A binder for this ACT domain-containing protein, from an unclassified member of the Elusimicrobiota, has to cover a chemically mixed surface. The site consists of β-strands and adjoining loops where aliphatic and aromatic side chains lie among serines, arginines and glutamates, so burying the nonpolar groups risks stripping water from their polar neighbours.

Target sequence: MATQKKECYRTSIVFSLKDKVGALLSALKSFKKYRINLTRIVSRPDINKEWEYIFFIEIEGKKDSPNVKKALSELKSNTCSIYVLGTYPLKIV

Starting sequence of the 90-residue helical minibinder: SEVEKFIREVIRKLEERGAENYPLYQFLKLALRELKREGKLSIKEAKKMYIHIIFNFQGDEEFLEKARKFIKEEFGEKVVEEVEKILRGQ

Predicted starting complex, target first:
């Protein structure tokens, strides 16, 4: 019980994808592969590029952990762009 | 300061929604500490704040416009443009 409050972390990431069949699935497969849980996903269409979408995701884990680093590397190879906003401790309330 | 007031407003909105477990909430708490310690919030952190707000307040168009105007006024038009470029994958 005493260790339940270990620093739990979320990492926020923004990335863009072309509007093609399976693009999101392909991009997200890396998180399943490395067993990283997504806690939120939000999308926006790019008004100026009708064939692109922008995604914001929150994942469990630190950006520098081995599994997250591997997942982000694979995500980068499957996205038009990627921007890692940061890693933040989860306040358990 | 105007930056502190805005950050506290976003915190309040998140608390009203029960969204204290969002990374944005922790980001804002850390941003207040930076503001108090350094006297200002960095351009890099302002960009991150604005991106978080855009995605966590979708559907609140009035607040999103308020946030855009705030960032423009306090950090400059170029910051707004740079965020839009990031969001479009540029």
């Amino acid at each position: 019980m005493a260790t339940q409050k270990k620093e739990c972390y979320r990492t926020s990431i923004v990335f863009s994808l072309k509007d093609k069949v399976g693009a999101l699935l392909s991009a997200l497969k890396s998180f399943k592969k490395y067993r990283i849980n997504l806690t939120r996903i939000v999308s926006r269409p790019d008004i100026n590029k009708e064939w692109e979408y922008i995604f914001f995701i929150e994942i469990e884990g630190k950006k520098d952990s081995p599994n997250v680093k591997k997942a982000l590397s694979e995500l980068k190879s499957n996205t038009c762009s990627i921007y890692v906003l940061g890693t933040y401790p989860l306040k358990i309330v | 300061s105007e930056v502190e007031k805005f950050i506290r407003e976003v915190i309040r909105k998140l608390e009203e929604r029960g969204a204290e477990n969002y990374p944005l909430y922790q980001f804002l708490k850390l941003a207040l500490r930076e503001l108090k310690r350094e006297g200002k919030l960095s351009i890099k952190e302002a960009k991150k704040m604005y991106i978080h707000i855009i995605f966590n307040f979708q559907g609140d168009e009035e607040f999103l416009e308020k946030a855009r105007k705030f960032i423009k006024e306090e950090f400059g038009e170029k910051v707004v443009e740079e965020v839009e470029k990031i969001l479009r994958g540029q």

All structures and effects on binding came from prediction, and are plausible estimates rather than measurements.

## Trial 1: positions 55 and 88

For the Phe55→Leu and Arg88→Phe variant, binding to the target probably deteriorated. In the starting design, Phe55 of helix 3 lay against the target's Val14, Val42, Arg44, Ile54 and Phe56, while Arg88 of helix 5 met the target's Asp46 and Asn48. The variant could not be placed reliably, so poorer coverage by leucine was only a possible explanation.

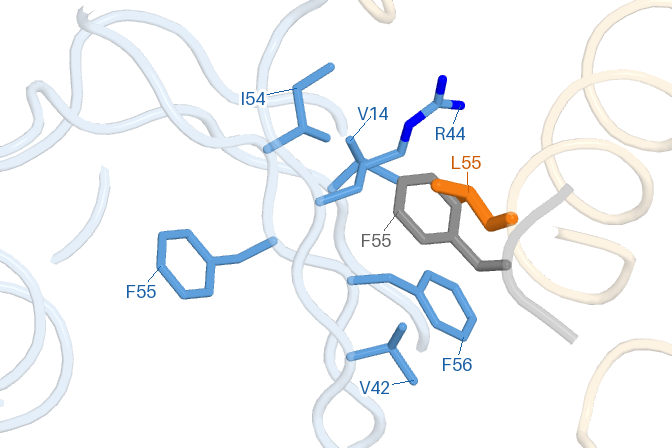
Phe55→Leu is shown with the old side chain gray, the new one orange, and target residues including Val14, Val42 and Phe56 blue. Each close-up shows one of several predicted models, with close polar atoms joined by dashes; the text goes by what most predictions agree on, which may be fewer bonds.

## Trial 2: positions 48 and 52

With Lys48→Leu and His52→Ala, both in helix 3, the binder's predicted hold loosened sharply. Lys48 had hydrogen-bonded to the backbone of target Leu85, and His52 to target Ser12 while touching Phe56, Leu85 and Tyr88. Neither new side chain could form such bonds, although no dependable structure emerged to show the consequences.

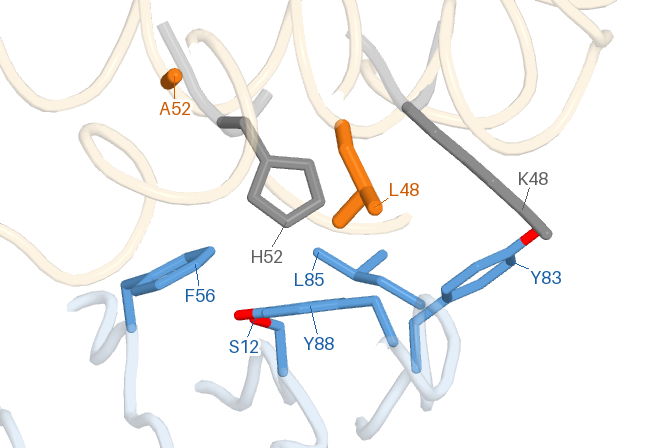
His52→Ala and Lys48→Leu appear with target Ser12, Leu85 and Tyr88.

## Trial 3: positions 26 and 56

The modelled interaction between the target and the Gln26→Ala and Asn56→Tyr variant was essentially unaffected. In helix 2, Ala26 exchanged glancing contacts for packing against target Ile92. In helix 3, Tyr56 replaced a hydrogen bond to target Arg40 with one to Glu58 and rested against Arg40 and Phe56. Binder Phe55, however, lost target Val14 and Ile54, perhaps cancelling these gains. The starting design was retained.

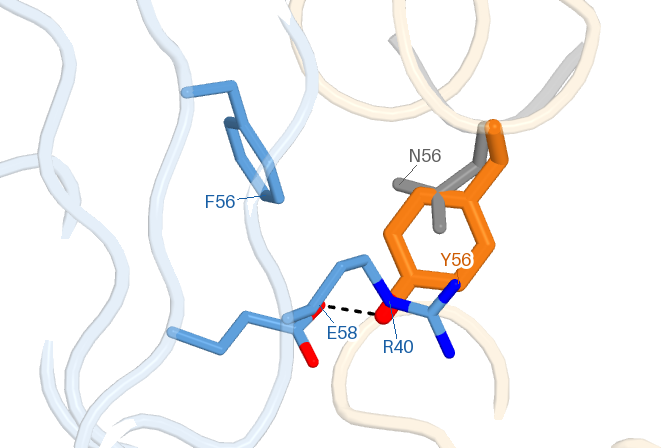
Asn56→Tyr appears with target Arg40, Phe56 and Glu58.

## Trial 4: positions 55 and 86

The complex with the Phe55→Ile and Ile86→Phe variant was predicted to be much less tight than that of the starting design. Ile86, in helix 5, had touched target Tyr83. A β-branched isoleucine may have substituted poorly for the broad ring at 55, but the variant's placement was too uncertain to tell.

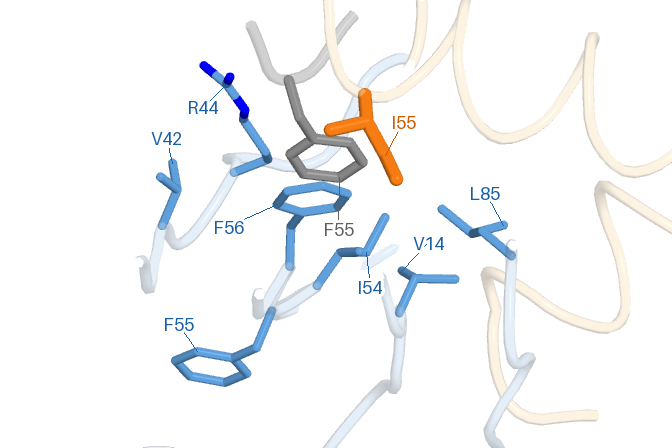
Phe55→Ile appears with target Val14, Val42 and Phe56.

## Trial 5: positions 21 and 23

Carrying Asn21→Asp and Pro23→Asn, the binder was probably far stronger than the best design so far. Loop residue 21, which had only grazed target Leu90, now hydrogen-bonded through its backbone to target Arg10. In helix 2, Asn23 kept proline's packing against target Arg10, Glu58 and Tyr88. It added hydrogen bonds to the Arg10 backbone, to Ser12 and, through its own backbone, to Glu58. Proline lacks both a polar side chain and a backbone NH, so asparagine plausibly satisfied this polar patch better. Both mutations were carried forward.

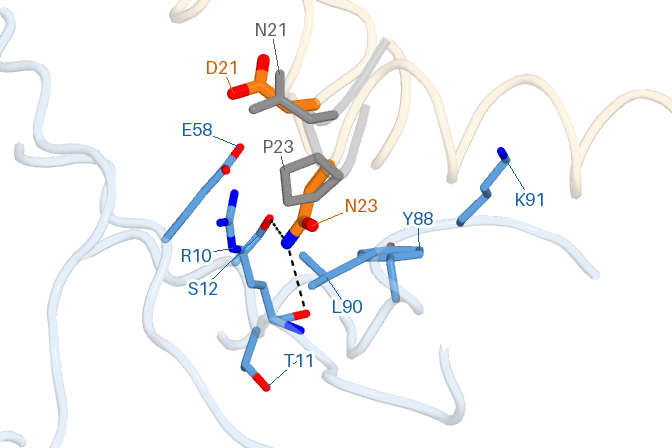
Pro23→Asn and Asn21→Asp appear with target Arg10, Ser12 and Glu58.

## Trial 6: positions 22 and 24

When Tyr22→Phe and Leu24→Phe were applied, predicted binding went down. Loop residue 22 still leaned on target Arg40, and residue 24 of helix 2 still only brushed target Glu58. Binder His52, however, lost its contacts with target Ser12 and Tyr88, hydrogen bond included, suggesting an indirect cost.

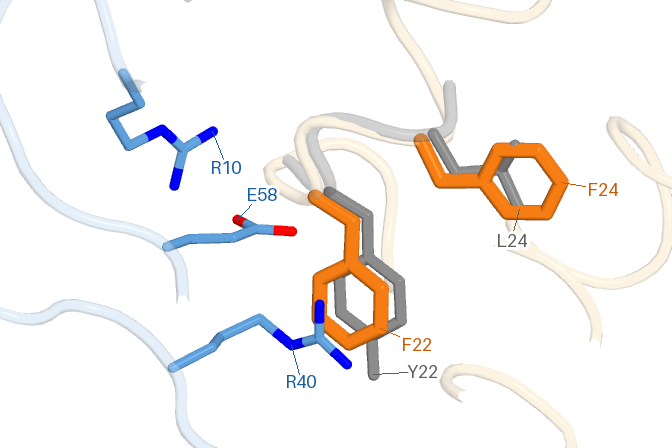
Tyr22→Phe and Leu24→Phe appear with target Arg10, Arg40 and Glu58.

## Trial 7: positions 23 and 86

For the Asn23→Arg and Ile86→Val variant, binding probably deteriorated greatly. Val86 preserved the contact with target Tyr83, but Arg23 gave up asparagine's hydrogen bonds and brought a positive charge near target Arg40. Binder Asp21 and His52 also lost their bonds to target Arg10 and Ser12, respectively. These costs apparently outweighed new contacts, including a bond from His52 to target Tyr88.

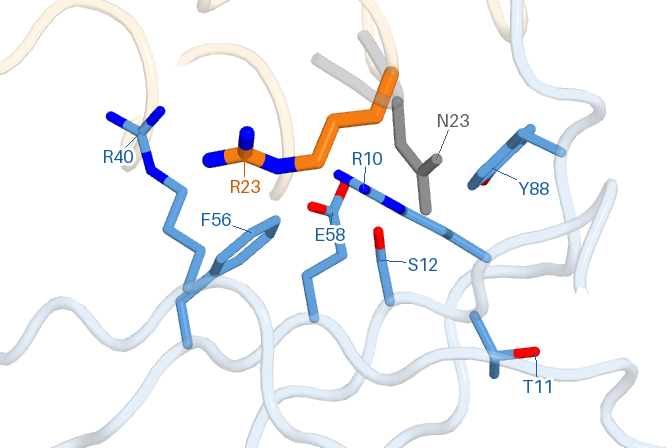
Asn23→Arg appears with target Arg10, Arg40 and Glu58.

## Trial 8: positions 23 and 73

With Asn23→Pro and Glu73→Lys, the computed hold on the target loosened markedly. Residue 73, in helix 4, had no lasting target contact in either form, whereas proline kept the packing at 23 but none of the hydrogen bonds. Since Asp21 was still present, this pointed to Asn23 as a major source of the earlier gain.

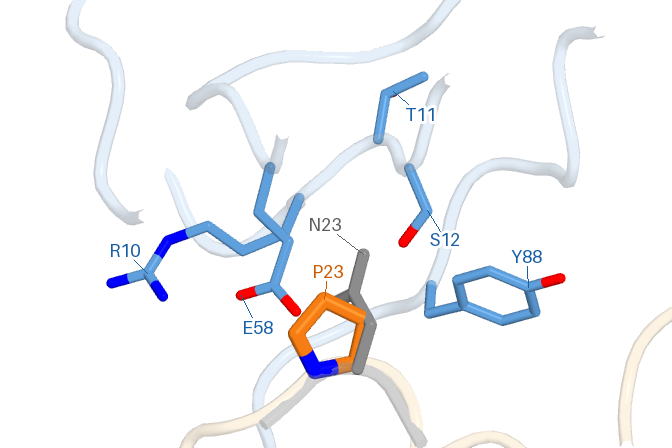
Asn23→Pro appears with target Arg10, Ser12 and Glu58.

## Trial 9: positions 22 and 48

The predicted interaction with the Tyr22→Leu and Lys48→Glu variant was about the same, and neither mutation was kept. Leu22 still met target Arg40, while Glu48 traded the bond to the backbone of target Leu85 for one to Tyr88. Both positions seemed tolerant, even though binder Asn23 lost its bond to the target's Arg10 backbone.

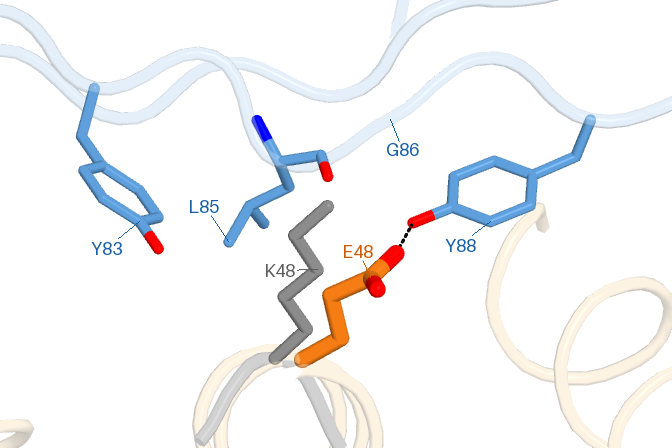
Lys48→Glu appears with target Leu85 and Tyr88.

## Trial 10: positions 51 and 55

The modelled complex with the Ile51→Phe and Phe55→Trp variant was far less tight than that of the best design so far. In helix 3, Phe51 kept target Leu85 but exchanged Tyr83 for Val14, while Trp55 left Val14 and reached the target's Ser43 and Phe55. Binder Lys48 lost target Leu85, and Asn23 its bond to target Arg10. The two bulkier side chains may have shifted the helix.

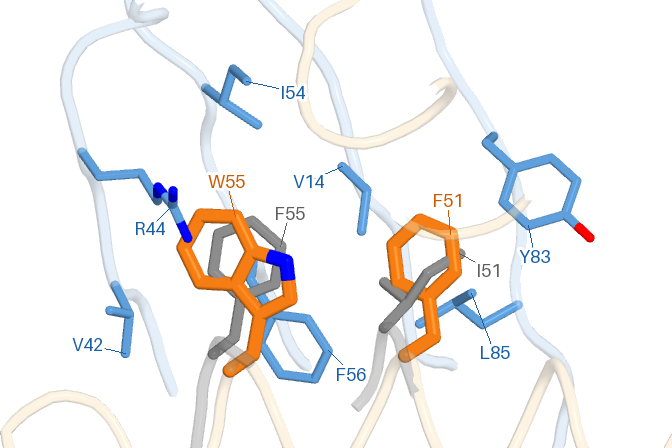
Phe55→Trp and Ile51→Phe appear with target Val14, Val42 and Leu85.

## Trial 11: positions 27 and 29

Carrying Phe27→Tyr and Lys29→Tyr in helix 2, the binder was probably much weaker than the best design so far. Residue 27 stayed against target Tyr88, and residue 29 made no persistent contact before or after. Binder Arg88 gained target Asp46, and Asn23 lost its bond to target Arg10. That loss had been tolerated in trial 9, so the contacts did not explain the decline.

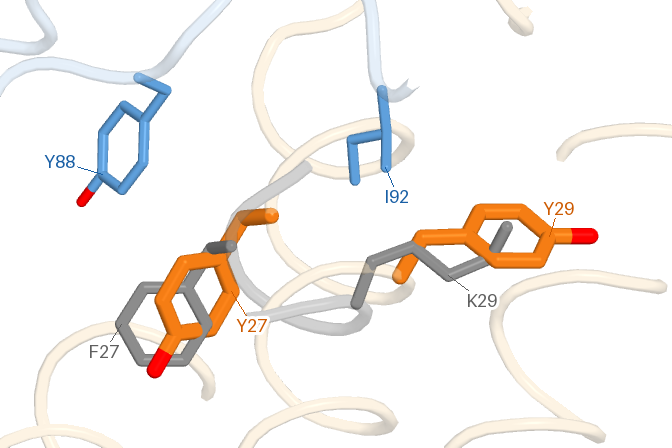
Phe27→Tyr and Lys29→Tyr appear with target Tyr88 and Ile92.

## Trial 12: positions 27 and 86

When Phe27→Tyr was applied with Ile86→Ala, expected binding went down. Tyr27 again met target Tyr88, but the short Ala86 no longer reached Tyr83. Binder Asn23 lost target Arg10, and binder Phe55 lost target Val42. Two declines involving Tyr27 cast suspicion on its hydroxyl, although it was never tested alone.

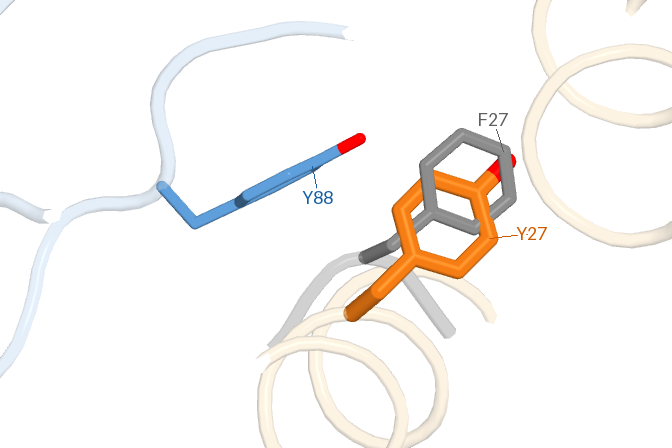
Phe27→Tyr appears with target Tyr88.

## Trial 13: positions 48 and 54

For the Lys48→Val and Ile54→Thr variant, binding probably improved. Val48 only skimmed target Leu85 and Tyr88, without lysine's hydrogen bond, and Thr54, also in helix 3, gave up contact with target Arg44. Target Tyr83 lost binder Ile51 but gained a hydrogen bond with the backbone of binder Gln90. That bond may have helped, but the contacts did not clearly account for the gain. Both mutations were carried forward.

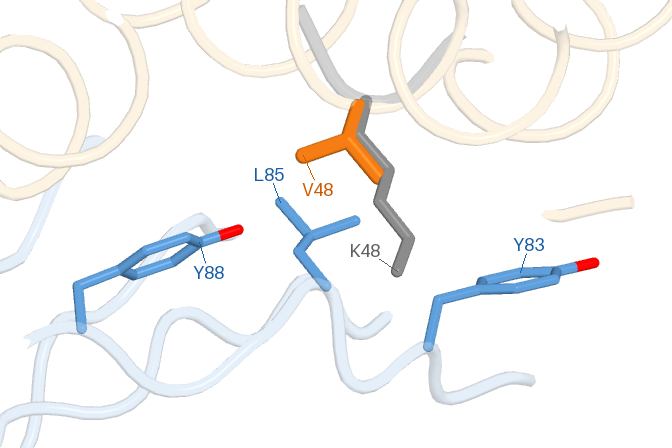
Lys48→Val appears with target Tyr83, Leu85 and Tyr88.

## Trial 14: positions 22 and 24

With Tyr22→Arg and Leu24→Phe, the predicted hold loosened considerably. Arg22 lost the packing against target Arg40, possibly through charge repulsion, and Phe24 made no stable contact. Binder His52 lost target Ser12 and Tyr88 just as in trial 6, hinting that the shared Phe24 disturbed it.

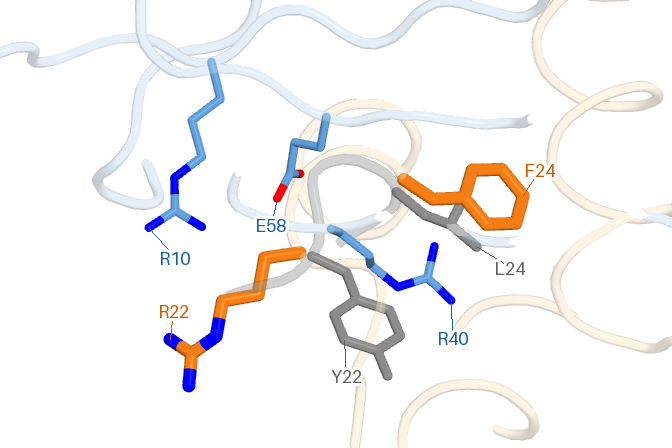
Tyr22→Arg and Leu24→Phe appear with target Arg10, Arg40 and Glu58.

## Trial 15: positions 27 and 56

The computed interaction with the Phe27→Leu and Asn56→Lys variant suffered badly. The mutations removed an aromatic neighbour of target Tyr88 and replaced a hydrogen-bonding partner of target Arg40 with a cation. Either could have mattered, and no trustworthy bound arrangement was obtained.

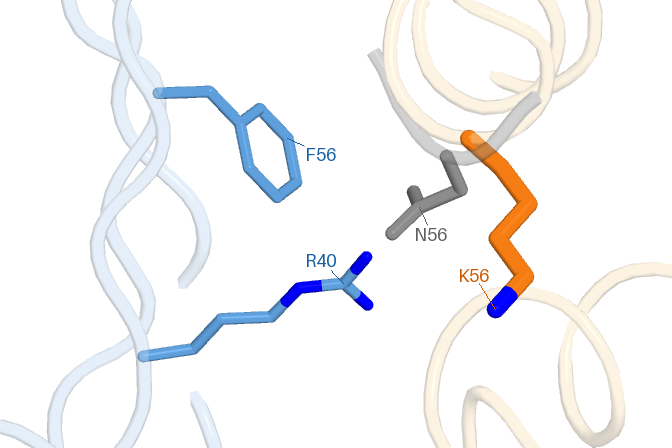
Asn56→Lys appears with target Arg40 and Phe56.

## Trial 16: positions 21 and 51

The complex with the Asp21→Thr and Ile51→Ala variant was predicted to be less tight than that of the best design so far. Thr21 lacked the backbone hydrogen bond to target Arg10, while Ala51 still touched target Leu85, though with a smaller nonpolar group. Both changes could have contributed.

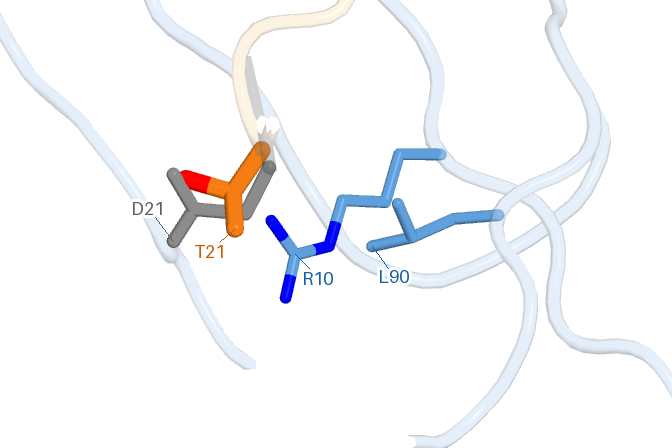
Asp21→Thr appears with target Arg10 and Leu90.

## Trial 17: positions 55 and 56

Carrying Phe55→Tyr and Asn56→Asp, the binder was probably far weaker than the best design so far. Tyr55 lost target Ile54 and brought a hydroxyl to a largely nonpolar patch. Asp56 formed a salt bridge with target Arg40 but also lay near target Glu58. Repulsion, hydroxyl burial or both may have outweighed the new ion pair.

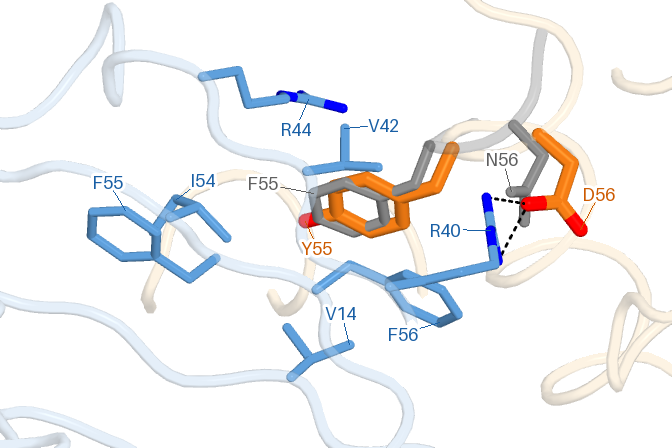
Phe55→Tyr and Asn56→Asp appear with target Val14, Arg40 and Ile54.

## The resulting design and the target's preferences

The best design overall came from trial 13. It carried Asn21→Asp, Pro23→Asn, Lys48→Val and Ile54→Thr, and was predicted to bind far better than the starting design, with a confidently modelled interface.

Final sequence: SEVEKFIREVIRKLEERGAEDYNLYQFLKLALRELKREGKLSIKEAKVMYIHITFNFQGDEEFLEKARKFIKEEFGEKVVEEVEKILRGQ

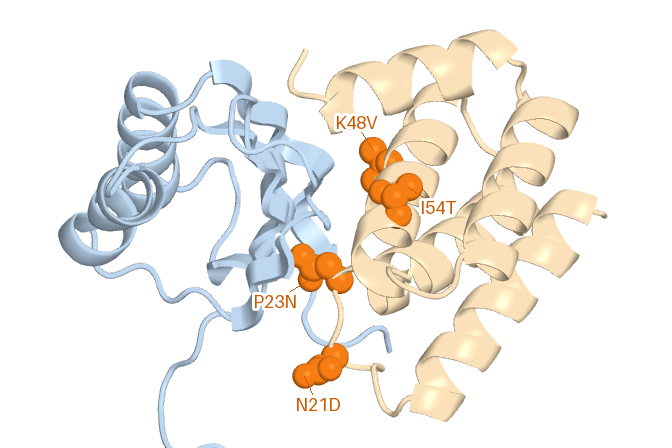
The final complex is shown with the target pale blue, the binder pale orange and the mutated side chains as orange spheres.

The predictions favored a binder that matched each patch of the site separately. Over the nonpolar patch around target Val14, Val42, Ile54 and Phe56, they favored phenylalanine at binder position 55: variants with leucine, isoleucine, tryptophan or tyrosine all fared worse, though each carried a second mutation. Over target Arg10, Ser12, Arg40 and Glu58, they favored hydrogen bonding by binder Asn23, His52, Asn56 and the Asp21 backbone. Nonpolar Phe27, Ile51 and Ile86 covered target Tyr88, Leu85 and Tyr83, respectively, and helix 2 also met the target's tail around Ile92. Position 48 accepted varied side chains and did not need its hydrogen bond.

With the same caution about paired mutations, the predictions argued against proline or arginine at binder position 23, phenylalanine at 24, and replacement of Phe27 or His52. They also disfavored either charge at 56, where the target presented an arginine and a glutamate close together.